# Redesigning a minibinder against a Sphingomonas VapC toxin

The target is a VapC family toxin from a type II toxin-antitoxin system of Sphingomonas.

Target sequence: MRLLLDTHFLIWMVIDPGEIGRREKVLISRNDLVVSPVSIWELRNKWQKHGGNKSRRDLLDPSVALAYVIGTGLELAPLTGEDCAAALDTLMPHHDPFDEMLLIHAQRLGAKLLTRDTQLVDHPLAISA

Starting binder sequence: QKPSPPSIVIALYLGKPDAEEALKQAKEINDEEWEEIAKEAKKRGIDPEQVKRRFEFLKELFQ

Predicted structure:
Amino acid sequence: MRLLLDTHFLIWMVIDPGEIGRREKVLISRNDLVVSPVSIWELRNKWQKHGGNKSRRDLLDPSVALAYVIGTGLELAPLTGEDCAAALDTLMPHHDPFDEMLLIHAQRLGAKLLTRDTQLVDHPLAISA
Amino acid sequence: QKPSPPSIVIALYLGKPDAEEALKQAKEINDEEWEEIAKEAKKRGIDPEQVKRRFEFLKELFQ
Repeated sequence: MRLLLDTHFLIWMVIDPGEIGRREKVLISRNDLVVSPVSIWELRNKWQKHGGNKSRRDLLDPSVALAYVIGTGLELAPLTGEDCAAALDTLMPHHDPFDEMLLIHAQRLGAKLLTRDTQLVDHPLAISA
Repeated sequence: QKPSPPSIVIALYLGKPDAEEALKQAKEINDEEWEEIAKEAKKRGIDPEQVKRRFEFLKELFQ
């Protein structure tokens, strides 16, 4: 299957791969990985607000993230205007706009969102190890 | 009978083996083995550069 990475998994792959658990690494190794521009945009938002704060471990320069995706051959799946207007077939009980768009993108791609978020792991389009 | 390092690298691209064990058996790939991998990838309609990128990605991931 195709695994759409949530933004934290992208950050960990680039700067802290030891954070990724063994079962998660096995799941990643058995599937095709996809990155959404939604994650790059989320990184941009965090980077612009907090990029000078060295104590934050959830920060990554979006240009560095993009270079990593290109350099490692991970698929960067385009996001369309139709994706941005689409509805989820199964609603979220609480949503962050980035999480919602990640799920919508996964829905169109026929992918599952790889995440640890306890609010998302029971969603039919989410997967955790 | 153990599979060859080139066959392990192709299988890793296809997502088929236990990656941690397979990477131990194929950790060091010489230039001649990379040529063999490239030939096999092309026969399967696979981009040899993508096979190499996936292998290097998995090596770093399981390090």

All structures and outcomes described here are model predictions, and none comes from an experiment.

## Step 1

The binder receives D31->E, E56->F and E60->R, and predicted affinity increases. In helix 4, E60 has no lasting contact with the target, whereas R60 hydrogen-bonds to the backbone of target M13 and V14 and lies against target P17. Arginine suits such a site, with a long stem and a tip that can donate hydrogen bonds to exposed carbonyls. Positions 31 and 56 stay unengaged, so R60 is the likeliest source of the gain, though it is not tested alone. This variant becomes the reference.

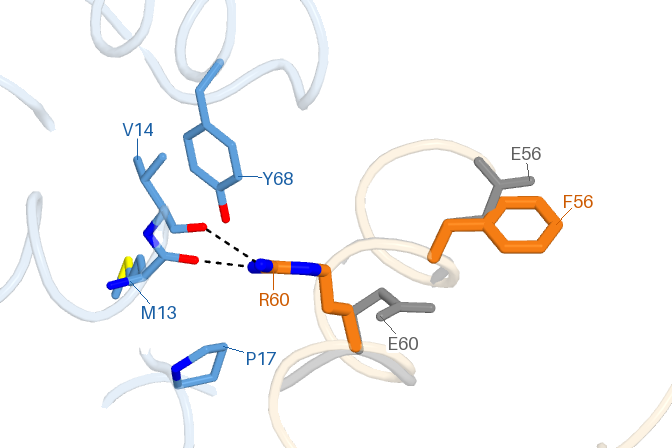
Binder E60->R and E56->F beside target M13, V14, P17 and Y68, with old side chains in gray, new ones in orange and target residues in blue. Here and below, any dashes link polar atoms that lie close in one sampled model; the description keeps to bonds found in a majority of the models.

## Step 2

With P17->A, E28->G and R53->A, the binder is expected to be stronger. Its loop residue 17 gives up a faint contact with target R30, and loop residue 28 has no steady partner before or after. In helix 4, R53 rests against target T72, which alanine only just reaches. Nothing new forms, so the contacts do not explain the gain. All three replacements are carried forward.

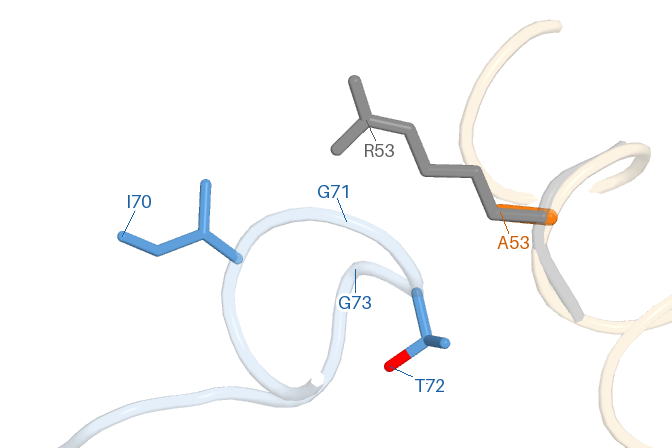
Binder R53->A near target I70, G71, T72 and G73.

## Step 3

Next come N30->T, E49->D and K52->R, which leave predicted affinity essentially unchanged. Binder position 30 is in a loop, 49 and 52 are in helix 4, and none engages the target in either form. Each replacement also preserves charge, which fits the quiet result. The reference stays as it is.

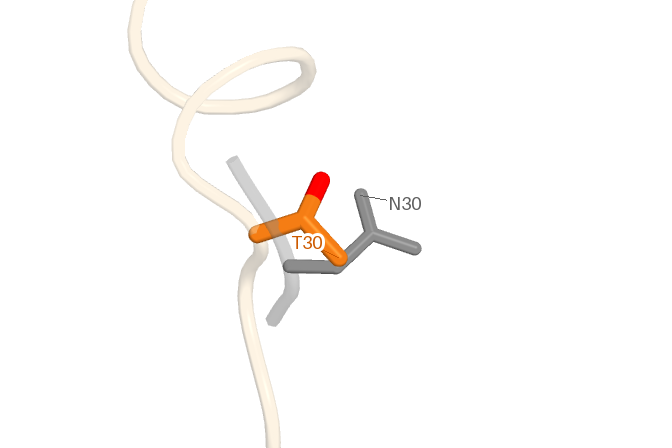
Binder N30->T, with no target residue near enough to be drawn.

## Step 4

Combining E20->A, F57->L, L58->M and L61->Q has a strongly negative predicted effect. The variant cannot be placed reliably on the target, so we can only read what it puts at risk. Binder E20, in helix 2, forms a salt bridge with target R22. In helix 4, F57 nestles among target M13, I28, L33 and L74, L58 meets target S29, and L61 lies along target K25 and I28. Losing the bridge while making the hydrophobic face smaller and more polar plausibly accounts for the drop. The reference is retained.

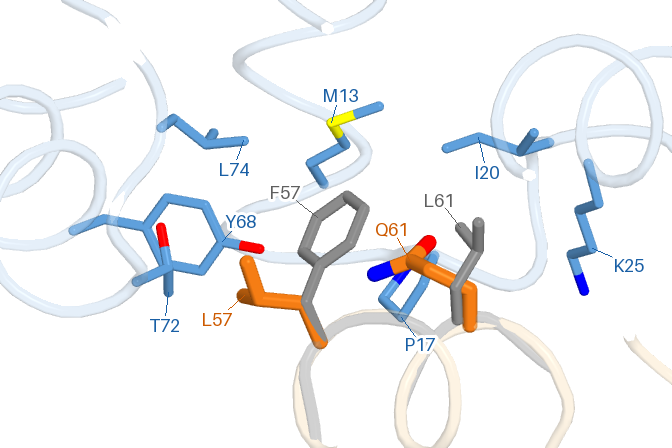
Binder L61->Q and F57->L, superposed on the reference pose, with target M13, P17, I20, K25, Y68, T72 and L74.

## Step 5

For R44->Q, K52->R and Q63->A, predicted affinity is lower. These sites lie in the binder's helix 3, helix 4 and C-terminus, and none holds a contact with the target before or after, so the interface offers no explanation. An effect on the binder's own fold or charge is possible. The variant is set aside.

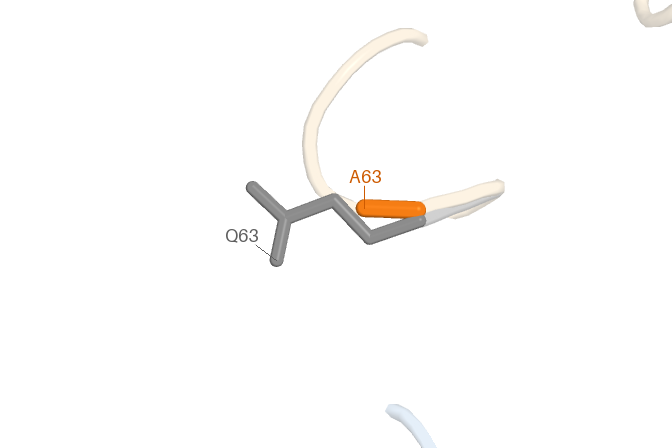
Binder Q63->A, with no target residue within drawing range.

## Step 6

After R54->D, L61->Y and F62->L, all in helix 4, predicted affinity decreases sharply. The binder also adopts a different pose. R54 hydrogen-bonds to the backbone of target I28, S29 and N31, whereas D54 pairs with target K25. Y61 leaves target K25 and I28 for M13, L33 and L74, with a backbone hydrogen bond to target Y68. L62 merely grazes target P17, where F62 covers target K25 and S29.

Aspartate cannot donate hydrogen bonds as arginine does, and the new contacts apparently fail to repay the old ones. The reference is unchanged.

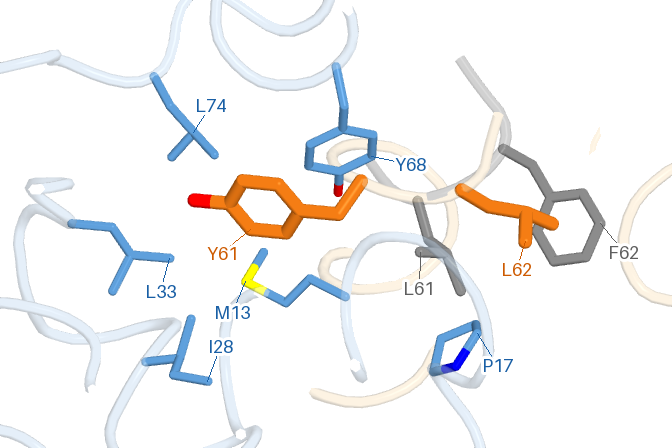
Binder L61->Y and F62->L, with the old binder superposed on the new pose, near target M13, P17, I28, L33, Y68 and L74.

## Step 7

The variant with A19->N, F57->L and L58->F is expected to be a much weaker binder. No dependable pose emerges. In the reference, binder A19 of helix 2 brushes target S29 and L58 sits against the same serine, so enlarging both may crowd it. Meanwhile, leucine at 57 offers the target's hydrophobic patch less surface than phenylalanine. Moving the aromatic ring one position along evidently does not preserve its role in this combination, and nothing is kept.

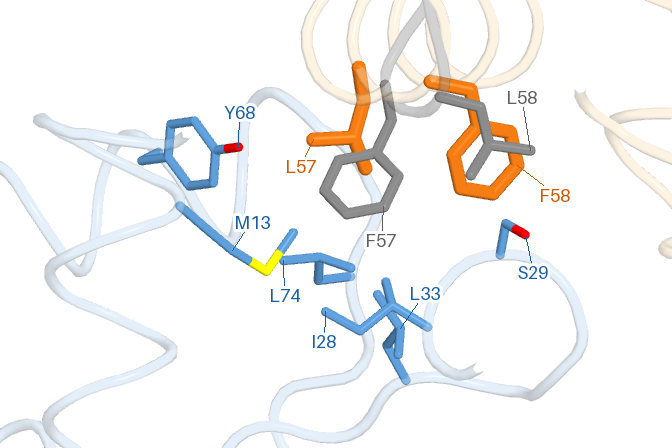
Binder F57->L and L58->F with target M13, I28, S29, L33, Y68 and L74.

## Step 8

Together, P5->L, N30->T, A53->K and Q63->A have a positive predicted effect. Binder K53 lies against target T72, which alanine hardly reaches, probably using the hydrocarbon part of its side chain. Two unchanged binder residues also gain partners: F57 now meets target Y68, and L61 meets target I20. Position 5 in helix 1 and positions 30 and 63 form no steady contacts.

The interface looks more snugly seated, but no single replacement can take the credit, particularly as the gain in step 2 came with a loss of contact at T72. This is the new reference.

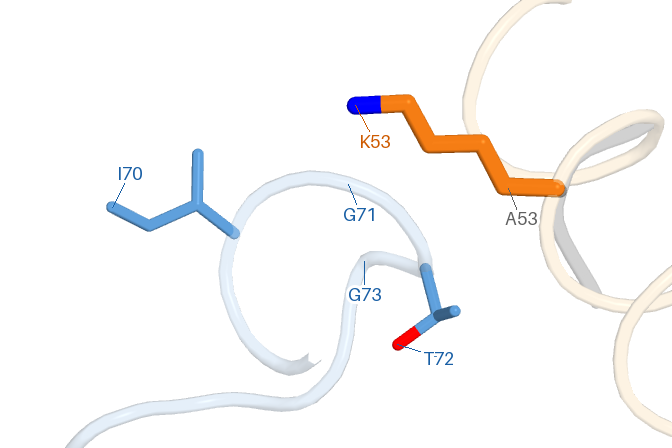
Binder A53->K next to target I70, G71, T72 and G73.

## Step 9

Introducing A19->G, E20->A, F57->K and F62->L makes predicted affinity far lower. The binder's position becomes uncertain. Lysine puts a charge where F57 sits among target M13, I28, L33, Y68 and L74, which is likely to be costly. The variant also removes the acid that pairs with target R22 and the ring that covers target K25 and S29, while glycine may loosen helix 2. The step 8 design remains the reference.

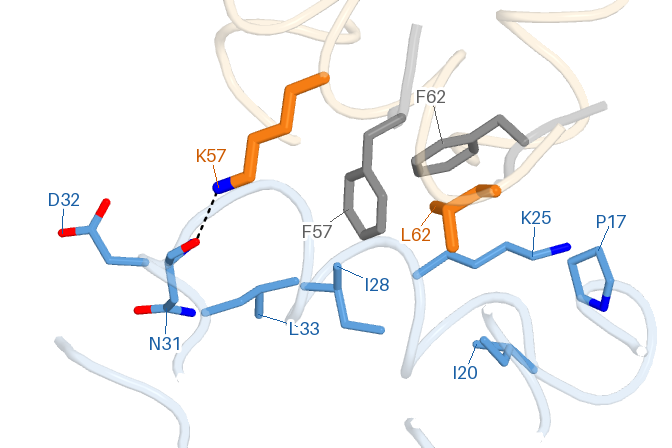
Binder F57->K and F62->L with target P17, I20, K25, I28, N31, D32 and L33.

## Step 10

With K53->R, R60->N, L61->Q and F62->L, the predicted effect is heavily negative. There is no trustworthy complex to inspect. Arginine at 53 already reaches target T72 in the starting design, so suspicion falls on the end of helix 4. Asparagine is probably too short to match R60 at the backbone of target M13 and V14, glutamine is a polar substitute for L61 against target I20 and I28, and leucine lacks the broad face of F62. Keeping F57 is not enough here, and the reference stands.

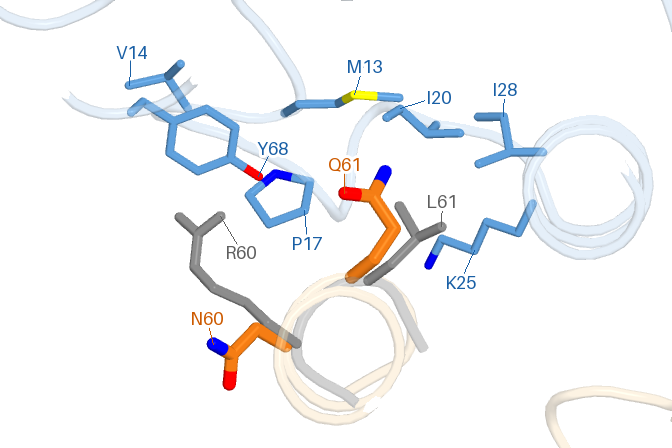
Binder L61->Q and R60->N, overlaid on the reference pose, with target M13, V14, P17, I20, K25, I28 and Y68.

## Step 11

The replacements L12->D, E20->Q, F57->M and R60->K bring a steep decrease in predicted affinity. The docking is too uncertain to assign new contacts. Three of these look conservative, yet each gives something up: glutamine lacks the charge that pairs with target R22, methionine lacks a rigid ring, and lysine has a less extensive hydrogen-bonding tip than arginine. Binder L12 only skims target S29, but an aspartate there might unsettle helix 1. None is adopted.

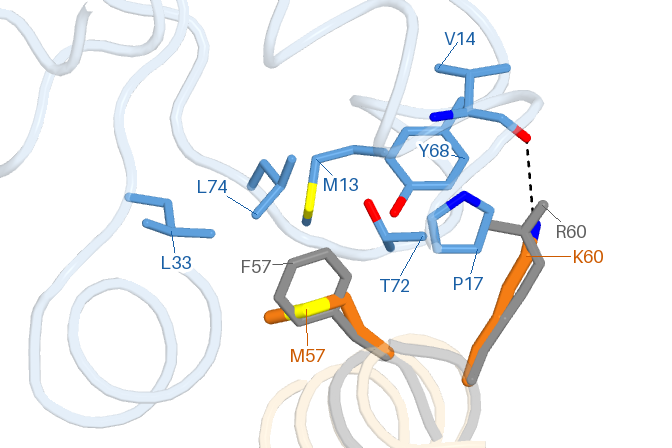
Binder F57->M and R60->K with target M13, V14, P17, L33, Y68, T72 and L74.

## Step 12

A binder carrying L12->G, E20->K and R54->A is expected to be far weaker. It finds no well-defined position on the target. K20 would present a positive charge to target R22, and A54 cannot supply the side-chain hydrogen bonds to the backbone of target I28, S29 and N31. Helix 4 keeps its hydrophobic residues, which suggests that the polar anchors matter too, although glycine in helix 1 could also harm the fold. The reference is kept.

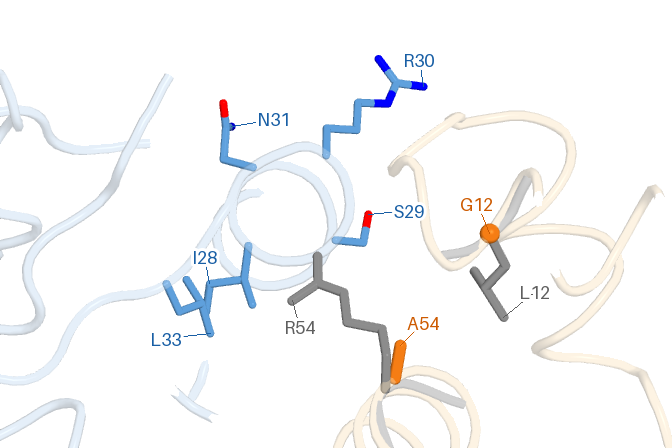
Binder R54->A and L12->G, placed in the reference pose, near target I28, S29, R30, N31 and L33.

## Step 13

When G15->D, F57->I and F62->Y are made together, predicted affinity is much lower. Binder I57 touches target T72 and L74 but loses M13, I28, L33 and Y68, suggesting that a short, branched side chain cannot span the patch. Y62 keeps target K25 but not S29, and binder R54 loses its bond to target I28.

In the binder loop, D15 gives up glycine's slight contacts with target S29 and R30. Its neighbor K16 gains a contact with target R30 and a salt bridge to target D32, but these seem poor compensation. The variant is dropped.

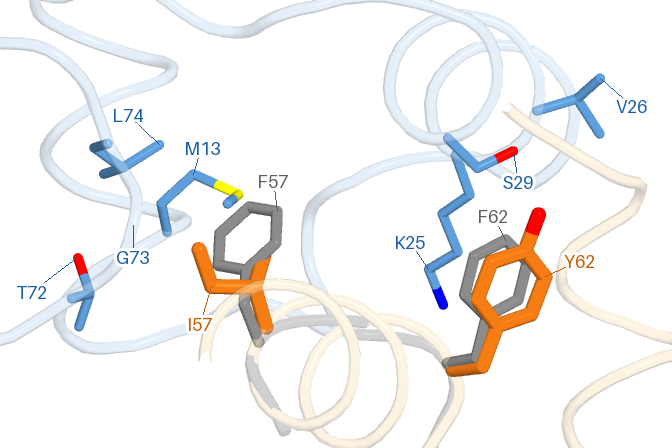
Binder F57->I and F62->Y with target M13, K25, V26, S29, T72, G73 and L74.

## Step 14

For E20->K, K53->W and L58->E, the predicted effect is large and negative. No convincing arrangement is found. The charge facing target R22 is again reversed, a bulky indole replaces the flexible lysine at target T72, and an acid replaces the leucine against target S29, where it could be partly buried. Any of these might contribute, and the reference does not change.

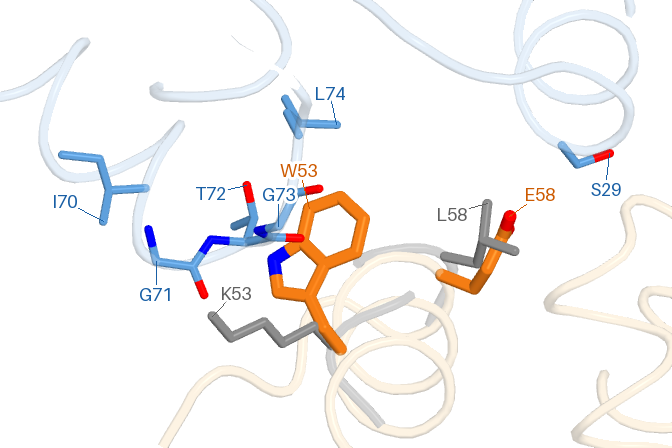
Binder K53->W and L58->E, mapped onto the reference pose, with target S29, I70, G71, T72, G73 and L74.

## Step 15

Predicted affinity decreases markedly with E20->R, K53->F and F62->Y. Binder R20 sits close to target R22, putting like charges where the reference has a salt bridge. F53 lies across target T72 and G73, and Y62 stays on target K25 and hydrogen-bonds to its backbone, but no longer meets S29. Binder F57 also loses target Y68. Repulsion is a plausible contributor, though the aromatic replacements may shift helix 4 as well. The reference holds.

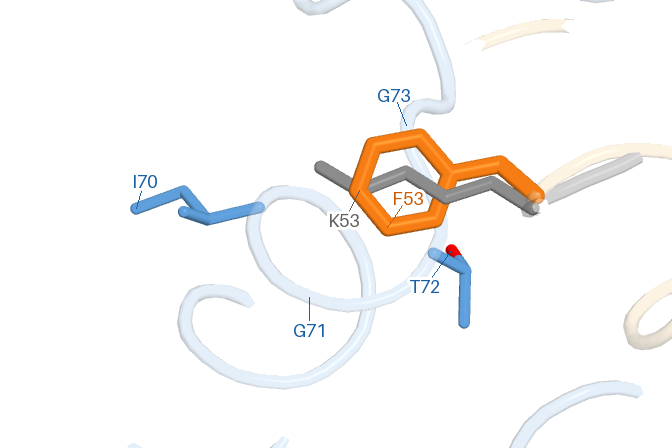
Binder K53->F beside target I70, G71, T72 and G73.

## Step 16

The set G15->A, A19->R and E20->R gives a far lower predicted affinity. The pose is unresolved even though helix 4 is untouched in sequence. Binder G15 and A19 both lie just within reach of target S29, with G15 also near target R30, so larger residues may not fit. Two added arginines would also approach a target helix already bearing R22, K25 and R30. These replacements are not carried forward.

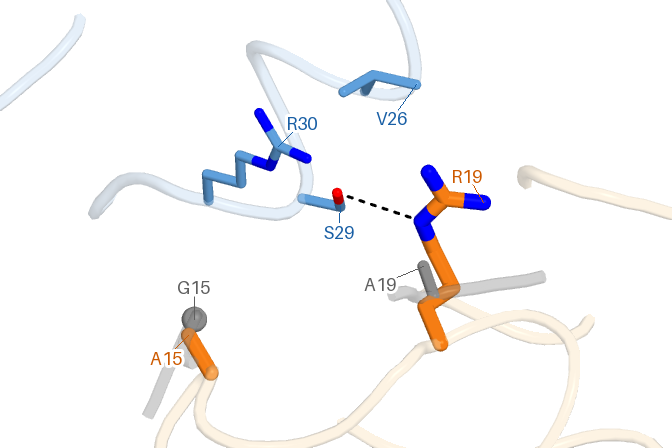
Binder A19->R and G15->A near target V26, S29 and R30.

## Step 17

With A19->T, R54->K and F57->H, the design is expected to be a considerably weaker binder. Several contacts do appear: T19 rests on target S29 and hydrogen-bonds to it, binder H57 and R60 bond to target Y68, and binder F62 reaches target V26.

However, K54 only brushes target S29 and N31, without arginine's backbone bonds. H57 touches target M13, Y68 and T72 but leaves I28, L33 and L74, and binder L61 loses target I20. The new polar contacts appear to be worth less than the anchoring they replace. The reference stays.

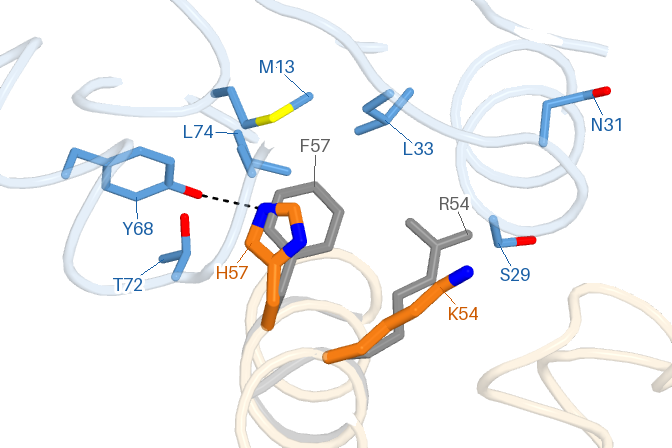
Binder F57->H and R54->K with target M13, S29, N31, L33, Y68, T72 and L74.

## What the predictions favor

The best design is the step 8 reference, which accumulates the replacements of steps 1, 2 and 8. Its predicted affinity is far higher than that of the starting binder, and its interface is modelled with confidence.

Final binder sequence: QKPSLPSIVIALYLGKADAEEALKQAKGITEEEWEEIAKEAKKRGIDPEQVKKRFFFLKRLFA

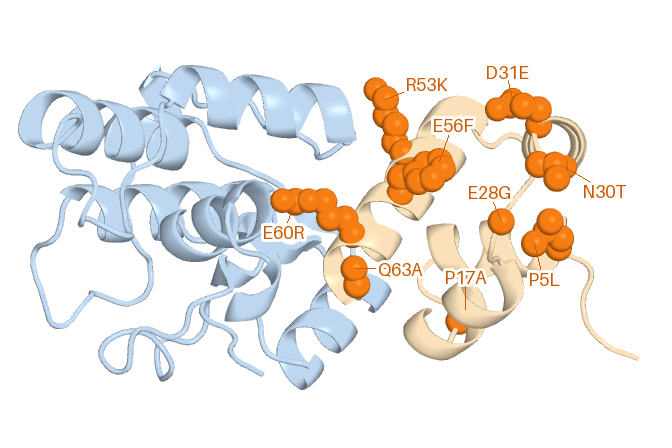
The whole final complex, with the target in pale blue, the binder in pale orange and side chains that differ from the start as orange spheres.

The predictions favor a hydrophobic face on binder helix 4. At its center is F57, spanning target M13, I28, L33, Y68 and L74. Around it, L58 meets target S29, L61 covers target I20, K25 and I28 and makes a backbone hydrogen bond with K25, and F62 lies over target K25 and S29.

Polar anchors flank this face. Arginines are favored at 54, for the backbone of target I28, S29 and N31, and at 60, for the backbone of target M13 and V14 and the ring of P17. Glutamate at binder position 20 complements target R22. Position 53 seems more tolerant: lysine reaches target T72, but alanine also appears in an improved design.

The predictions disfavor smaller or polar residues at 57, polar ones at 58 and 61, leucine or tyrosine at 62, shorter substitutes for either arginine, a neutral or positive residue at 20, and added bulk at 15 and 19. Since every step changes several residues, these preferences are inferred from combinations. They point toward keeping the hydrophobic center and its polar anchors intact, and seeking gains at the rim.